Side-chain changes in a minibinder against an Aquibium DUF86 protein

The target is a DUF86 domain-containing protein from Aquibium: MSSTKSPVVRLLHIRHDIEAMIASVDGMADQEIVASHIHRRALERSIEIVSEAAKALPDWLRETEPKIPWKDIIGIGNLLRHEYYRIDDTTMLSILRIHLPTLLDAVGRMERRVPGTSA

The starting design is a 77-residue minibinder: NEELKEKAYKLMRDFVKENPPASSAAYIPLSGAKQESPEAEQAKKAQEVFKEALEMLEKGDPKALEWLKEKIKELEQ

Predicted starting complex, target first:
């Protein structure tokens, strides 16, 4: 069955995945994060999942947050599906420390714009 | 020093919120494909500043945070 999930369910999944990634590295030094092969793989998988969910959002909803670089977010998921692509240390840390918190704020705003979010 | 890194990351996040990159620099480093757009150029400059600031912090340079603040002001011009 093709996806007919409501946008609110997709946003909820994106928020939860972002929160999980941030929590998984909470209290870790940058060097610890990038030195852990298991963490890097888990983070890359989670980033891929967020990317797919962002791609599945309706265009109108992404357009309510035009400052978010949606093409880049969607594009990194495409790259991660390639057999040999891996996110380098600097890019991984930038995603975790800079860009995920920024996206999380935007997702929160988007959730408030979609009918069916809790009051 | 992790405290200084946290302060640097906060400055970087505040910059990104006020000056969002229009291209792939947010999640994928630009790698020379189509460079001369004004948006890609700004994002590349910010990425280079952020990388240098983090390298200074890794070396324990006590001026890293002040340097980053100055470079952010320059980027905002």
């Amino acid at each position: 069955m093709s996806s007919t999930k409501s946008p609110v369910v997709r946003l909820l999944h994106i928020r939860h995945d972002i929160e999980a990634m941030i929590a998984s590295v909470d209290g870790m030094a940058d060097q610890e994060i990038v030195a852990s092969h298991i963490h890097r793989r888990a983070l890359e998988r989670s980033i891929e999942i967020v990317s797919e969910a962002a791609k599945a959002l309706p265009d109108w909803l992404r357009e309510t947050e035009p400052k978010i670089p949606w093409k880049d977010i969607i594009g990194i998921g495409n790259l991660l599906r390639h057999e040999y692509y891996r996110i380098d240390d600097t890019t991984m840390l930038s995603i975790l420390r800079i860009h995920l918190p920024t996206l999380l704020d935007a997702v929160g705003r988007m959730e408030r714009r979609v009918p069916g979010t809790s009051a | 020093n992790e405290e200084l890194k946290e302060k640097a990351y906060k400055l970087m996040r505040d910059f990104v919120k006020e000056n969002p990159p229009a291209s792939s620099a947010a999640y994928i480093p630009l790698s020379g494909a189509k460079q001369e757009s004004p948006e890609a150029e700004q994002a590349k400059k910010a990425q280079e500043v952020f990388k240098e600031a983090l390298e200074m912090l890794e070396k324990g340079d006590p001026k890293a945070l002040e340097w980053l603040k100055e470079k952010i002001k320059e980027l905002e011009q």

The binder meets the site with three helices. Helix 1 lies across target Arg97, Ile98 and Pro101, with salt bridges to Asp30 and Asp105. Helix 2 covers target Pro69, Asp72, Ile73 and His99, and helix 3 reaches target Ile98 and Gln31. All structures and shifts in binding are computed, and none has been checked by measurement. Each design is compared with the template, the best design up to that point.

For the Tyr9→Leu + Phe50→Tyr variant, predicted affinity declines. In the template, binder Tyr9 hydrogen-bonds to target Asp30 and lies against Arg97 and Ile98, while binder Phe50 meets Ile98 from helix 3. Leucine cannot make that hydrogen bond, and tyrosine at 50 adds a hydroxyl near a nonpolar contact. Either could be costly, but the variant cannot be placed reliably.

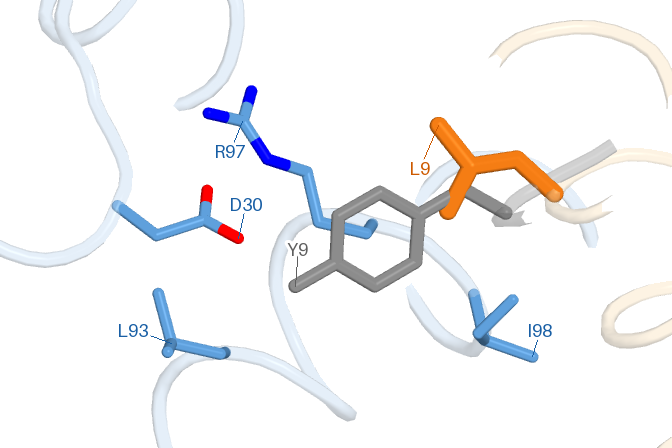
Tyr9→Leu near target Asp30, Leu93, Arg97 and Ile98, with the old side chain gray, the new one orange and target residues blue. In every panel, a dashed line is a polar contact in that particular model; the description keeps to bonds found in a majority of the models.

With Tyr27→Trp installed, the design is predicted to be a far superior binder. On helix 2, the tyrosine touches target Pro69, Asp72, Ile73 and His99. Tryptophan gives up Pro69 but also reaches target Ile95, Leu100 and Leu103, suggesting that its larger ring better fills a hydrophobic pocket. Binder Pro21 meanwhile replaces Pro20 against target Lys67. This design becomes the template.

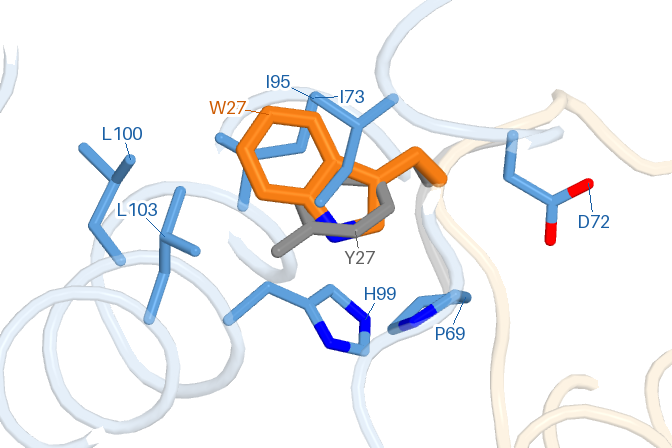
Tyr27→Trp among target Pro69, Asp72, Ile73, Ile95, His99, Leu100 and Leu103.

If the binder takes on Ser23→Asn + Glu58→Met, its modelled engagement with the target is enhanced. Binder Glu58, on helix 3, has no stable partner in this template, whereas methionine rests against target Gln31 and Leu93, and binder Leu54 gains target Thr90 and Ser94. This packing may outweigh losses on helix 1, including the salt bridge from binder Lys5 to target Asp30. Position 23 makes no lasting contact either way, though its contribution cannot be separated. Both changes are carried forward.

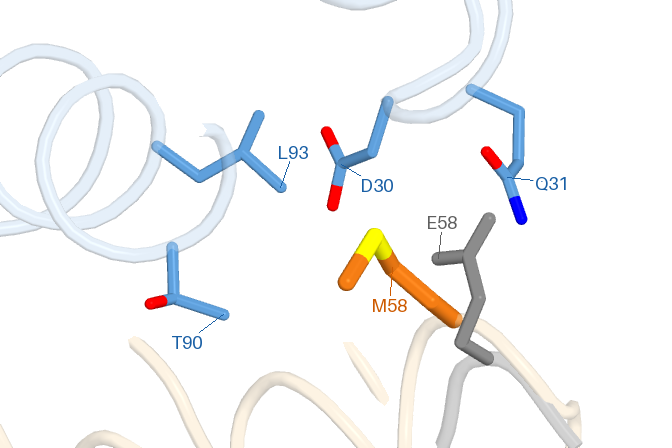
Glu58→Met near target Gln31, Thr90 and Leu93, with the old binder superposed on the new pose.

For the Met12→Tyr + Val16→Tyr variant, computed affinity declines sharply. On helix 1, binder Met12 sits against target Ile98, and binder Val16 grazes target Ile98, His99 and Thr102. The aromatic rings may crowd this surface, but no dependable pose is available to show it.

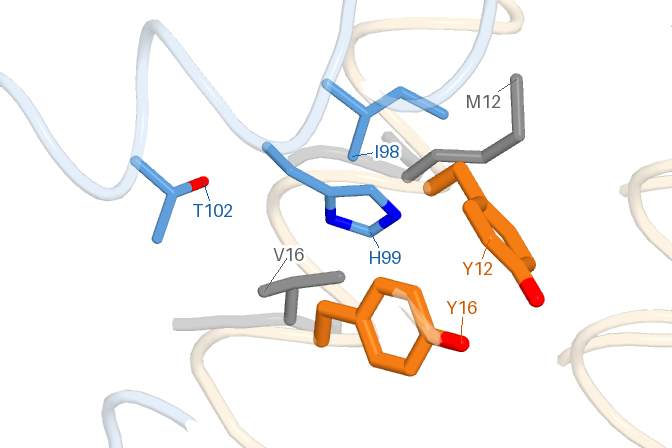
Met12→Tyr + Val16→Tyr beside target Ile98, His99 and Thr102.

With Met12→Leu installed, the design is expected to be a far inferior binder, and its position on the target is uncertain. Leucine is also nonpolar, so the contact with target Ile98, or the binder's own packing, may depend on methionine's flexible, unbranched chain.

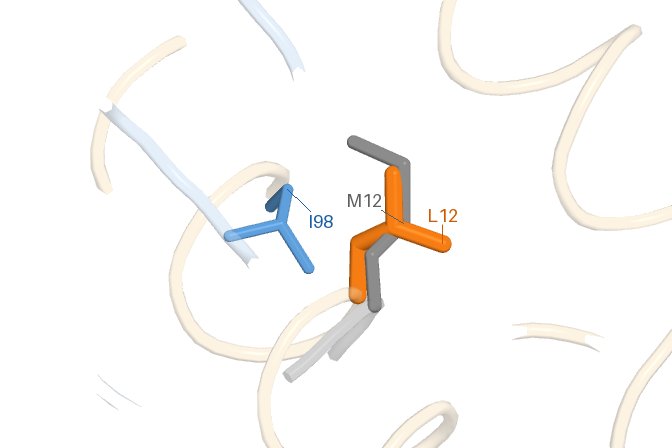
Met12→Leu beside target Ile98.

If the binder takes on Ala26→Val + Ile28→Val, its predicted engagement is impaired. On helix 2, Val26 makes firmer contact with target His99, but Val28 keeps only target Asp72 and loses Gly75, Ile76 and Leu79. The cost could lie in this rearranged packing or in valine's modest tendency to form helices.

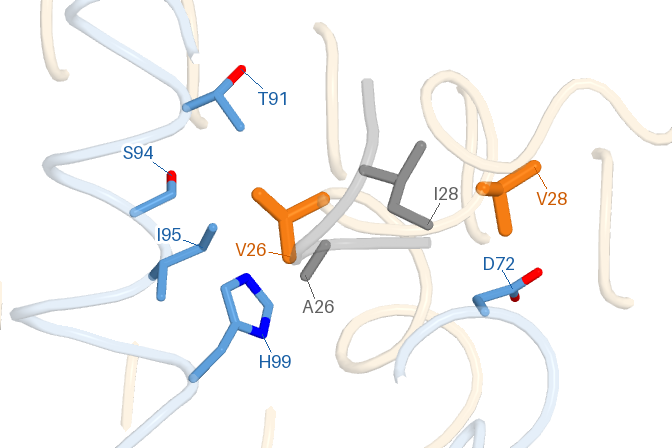
Ala26→Val + Ile28→Val near target Asp72, Ile95 and His99, with the old binder superposed on the new pose.

For the Ile28→Trp + Leu54→Thr variant, modelled affinity declines. Tryptophan loses the isoleucine's contacts with target Asp72, Gly75, Ile76 and Leu79 and finds no replacement. The smaller, more polar Thr54 keeps target Thr90 and trades Ser94 for Leu93. Helix 1 regains contacts with target Asp30 and Ile98, apparently without compensating.

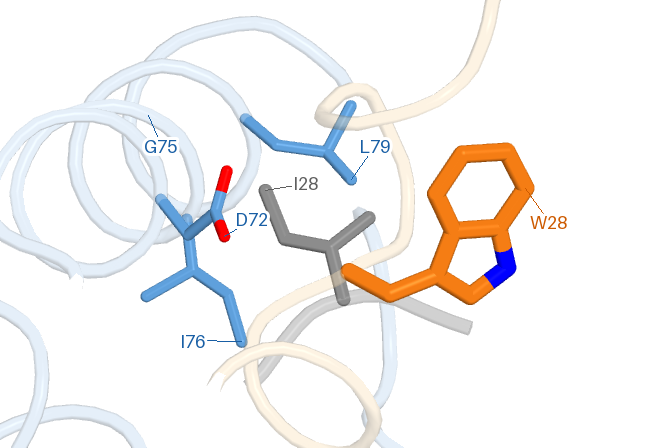
Ile28→Trp beside target Asp72, Gly75, Ile76 and Leu79.

With Gln35→Glu installed, the design is predicted to be a roughly equivalent binder. This binder loop position has no regular target partner in either form, which probably explains why the added charge matters little. The template is retained.

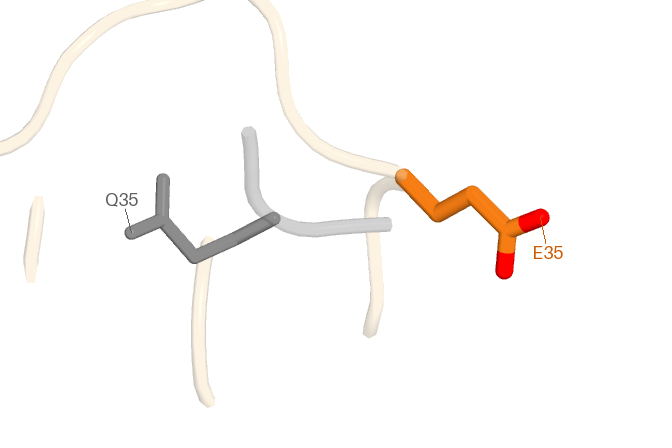
Gln35→Glu, with no target residue close enough to draw.

If the binder takes on Trp27→Asn + Ile28→Arg, its computed engagement is severely impaired. Neither polar side chain holds the largely nonpolar surface around target Ile73, Ile76, Leu79 and Ile95. The binder shifts, and its Phe50 leaves target Ile98. Emptying the tryptophan's pocket is a plausible cause, although the arginine may contribute.

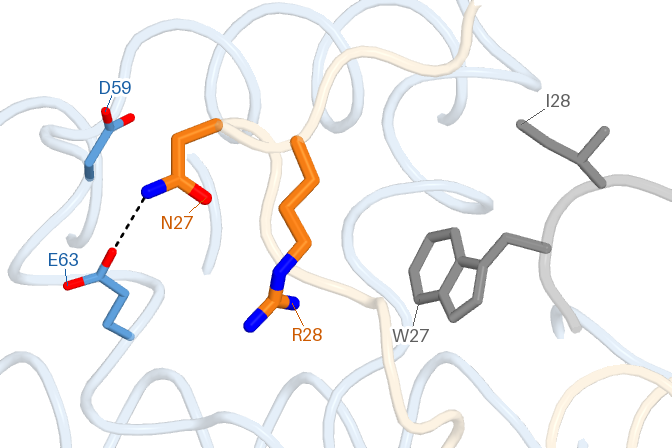
Trp27→Asn + Ile28→Arg near target Asp59 and Glu63, with the old binder superposed on the new pose.

For the Arg13→Ile + Asn23→Gln variant, predicted affinity falls steeply. Binder Arg13, on helix 1, hydrogen-bonds to the backbone of target Arg97 and lies along Ile98 and Pro101, while binder Asn23 has no persistent partner. An isoleucine side chain cannot donate that bond, making position 13 the likelier cause, but the variant has no reliable pose.

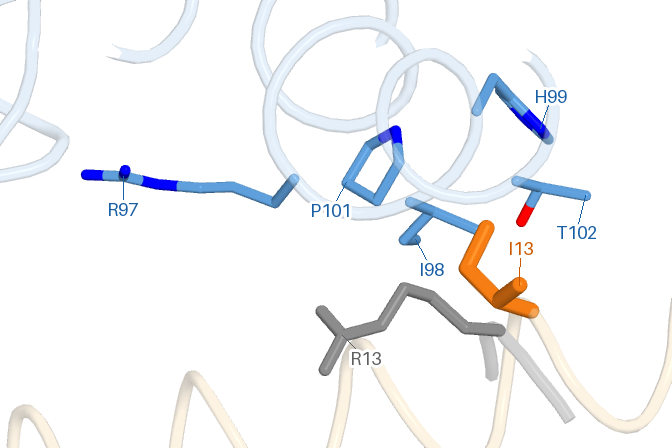
Arg13→Ile near target Arg97, Ile98 and Pro101, with the variant superposed on the earlier pose.

With Asn23→Gly installed, the design is expected to bind about as well as the template. Neither residue engages the target consistently from this point on helix 2, so there seems little to lose. The change is not kept.

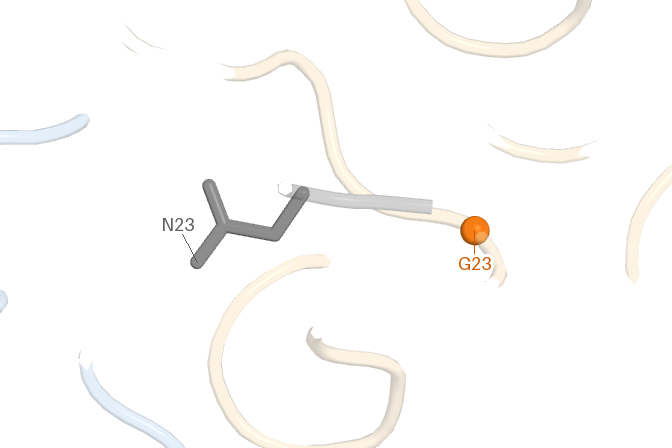
Asn23→Gly, with the old binder superposed on the new pose and no target residue in drawing range.

If the binder takes on Glu18→Gln, its modelled engagement is essentially preserved. The helix 1 glutamate only brushes target Lys67 here, and the neutral glutamine loses even that, at no evident cost. The template keeps Glu18.

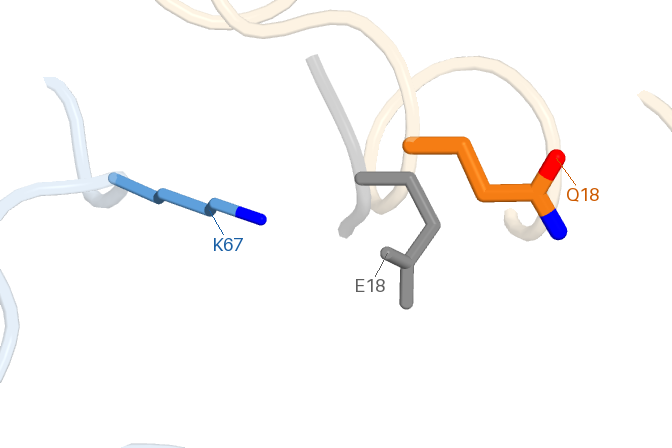
Glu18→Gln beside target Lys67.

For the Ile28→Ala + Pro29→Ala variant, computed affinity improves. Both positions give up contacts: Ala28 only skims target Asp72, and Ala29 leaves target Thr91. Elsewhere, the backbone of binder Asn23 gains a hydrogen bond to target His99, and binder Ser24 and Val16 meet target Pro69 and Ile98, respectively. Alanine favors helices, so the pair may let helix 2 settle more closely. Both changes enter the template.

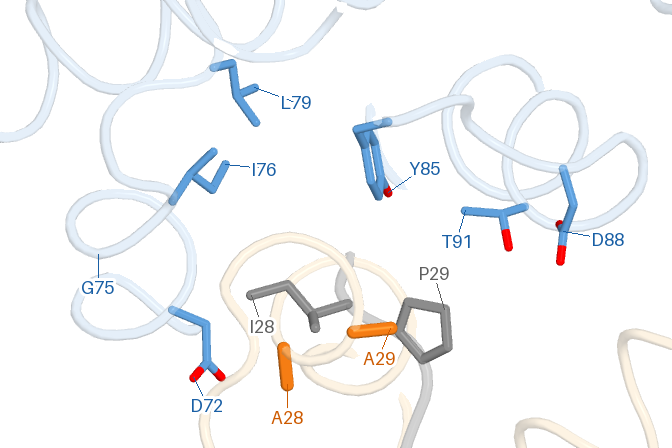
Ile28→Ala + Pro29→Ala near target Asp72, Ile76, Leu79, Tyr85 and Thr91.

With Trp27→Arg installed, the design is predicted to be a much poorer binder. The tryptophan's pocket now includes target Ile47, Ile73, Ile76, Ile95 and Leu100, whereas arginine makes only glancing contact with Asp72. The pose moves, and binder Glu18 loses a salt bridge that it forms with target Lys67 in this template. A charged group appears ill suited to this nonpolar pocket.

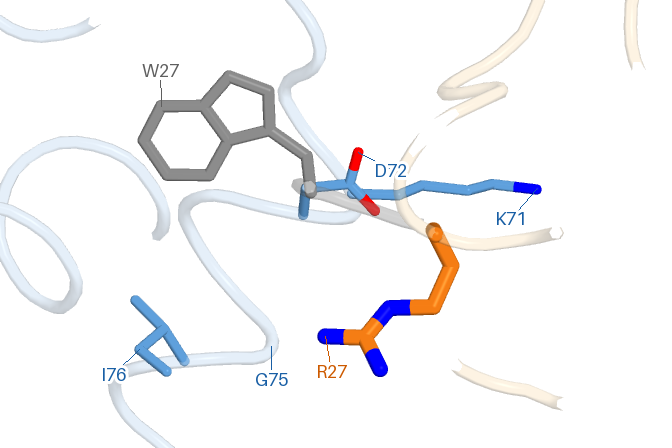
Trp27→Arg near target Lys71, Asp72, Gly75 and Ile76, with the old binder superposed on the new pose.

If the binder takes on Glu2→Lys + Glu52→Lys, its engagement is expected to stay much the same. These positions on helices 1 and 3 lack lasting target contacts before and after, consistent with their tolerating reversed charges. The template is unchanged.

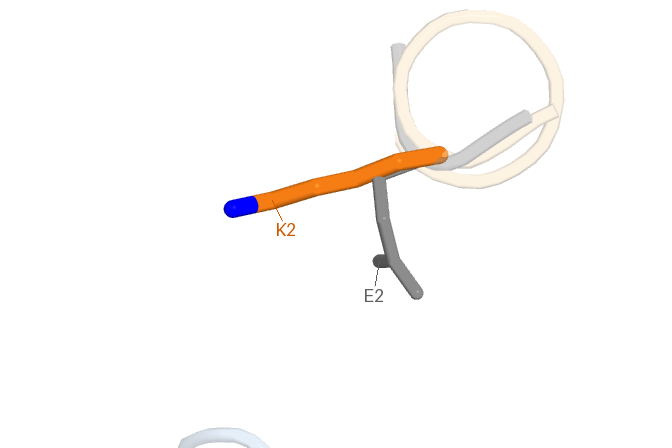
Glu2→Lys, with no target residue near enough to show.

For the Lys51→Leu variant, predicted affinity declines sharply. Both side chains reach target Thr90 from helix 3, and the backbone of binder Ala29 even gains a hydrogen bond to target Tyr85. The contacts do not explain this loss.

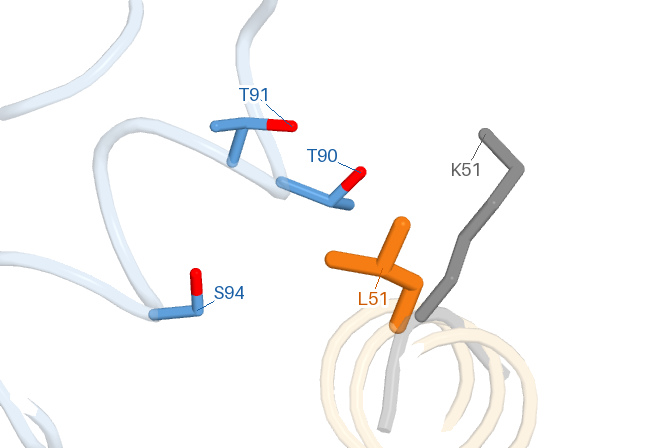
Lys51→Leu beside target Thr90, Thr91 and Ser94.

With Ala28→Leu + Met58→Ile installed, the design is modelled as an inferior binder. Leu28 restores packing against target Asp72. Ile58 keeps target Leu93 and the backbone hydrogen bond to Gln31, but no longer lies against that glutamine. Either shorter reach at 58 or renewed bulk at 28 could be responsible.

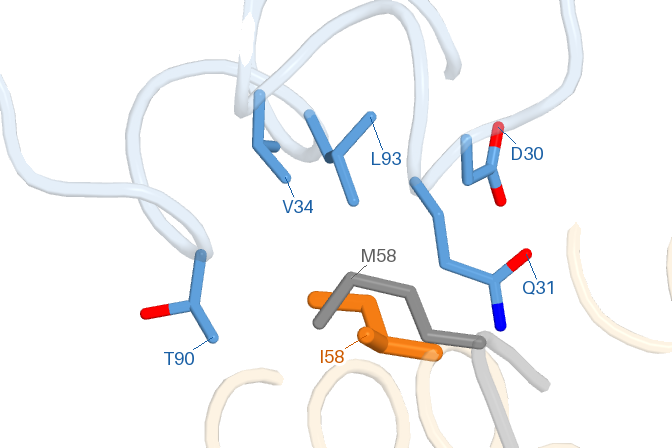
Met58→Ile near target Gln31, Val34, Thr90 and Leu93.

If the binder takes on Lys17→Gln + Trp27→Tyr, its predicted engagement is greatly impaired. Position 17, on helix 1, remains marginal at target Lys67 and Thr102. Tyrosine occupies much of the pocket but misses target Ile47 and Leu100, and the salt bridge from binder Glu18 is lost. The earlier single change at 27 suggests that the smaller ring is the main cause.

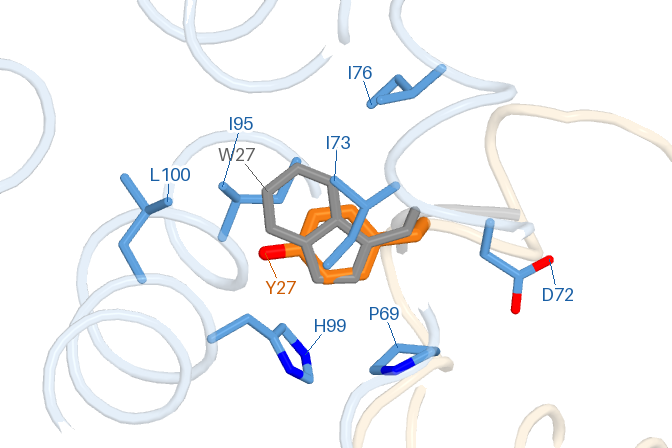
Trp27→Tyr among target Pro69, Ile73, Ile76, Ile95, His99 and Leu100.

For Asn23→Gly on the current template, computed affinity holds about steady. Binder Asn23 now hydrogen-bonds to target His99 and the backbone of Lys67, and glycine loses these bonds. New interactions may compensate: binder Tyr9 and Gln47 hydrogen-bond to target Arg97 and Ser94, respectively, and binder Lys51 forms a salt bridge with target Asp88. Asn23 is retained.

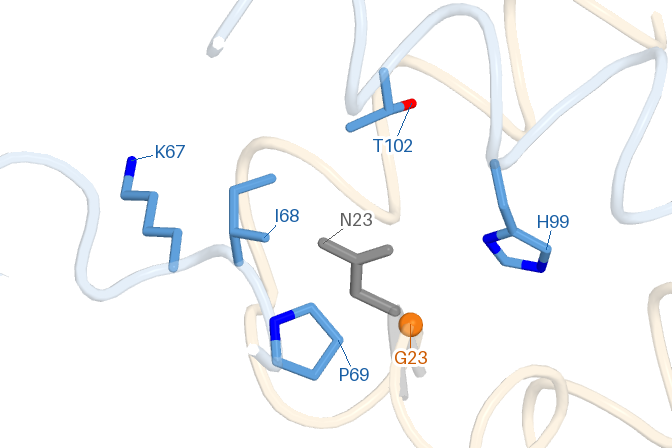
Asn23→Gly near target Lys67, Pro69 and His99.

The best design overall carries Ser23→Asn + Tyr27→Trp + Ile28→Ala + Pro29→Ala + Glu58→Met. Its interface is modelled with confidence, and it is predicted to bind far better than the starting design.

Its sequence is: NEELKEKAYKLMRDFVKENPPANSAAWAALSGAKQESPEAEQAKKAQEVFKEALEMLMKGDPKALEWLKEKIKELEQ

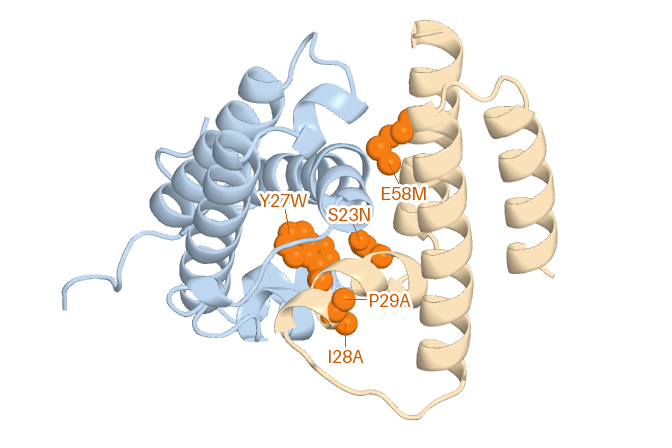
The final complex, with the target pale blue, the binder pale orange and side chains that differ from the start as orange spheres.

The predictions most clearly favor tryptophan at binder position 27, in the pocket lined by target Ile47, Ile73, Ile76, Ile95 and Leu100, with binder Leu30 covering adjoining nonpolar surface. Around target Arg97 and Ile98, they favor binder Met12 and, on the evidence of paired changes, keeping Tyr9, Arg13, Val16 and Phe50. They also favor binder Lys51 near target Thr90, while paired changes support a long, flexible methionine at 58 and small alanines at 28 and 29. Binder positions 2, 18, 35 and 52 tolerate the changes tried, and 23 accepts glycine. The predictions argue against a smaller or charged residue at 27, leucine at 12 or 51, and aromatic bulk at 12 and 16 together.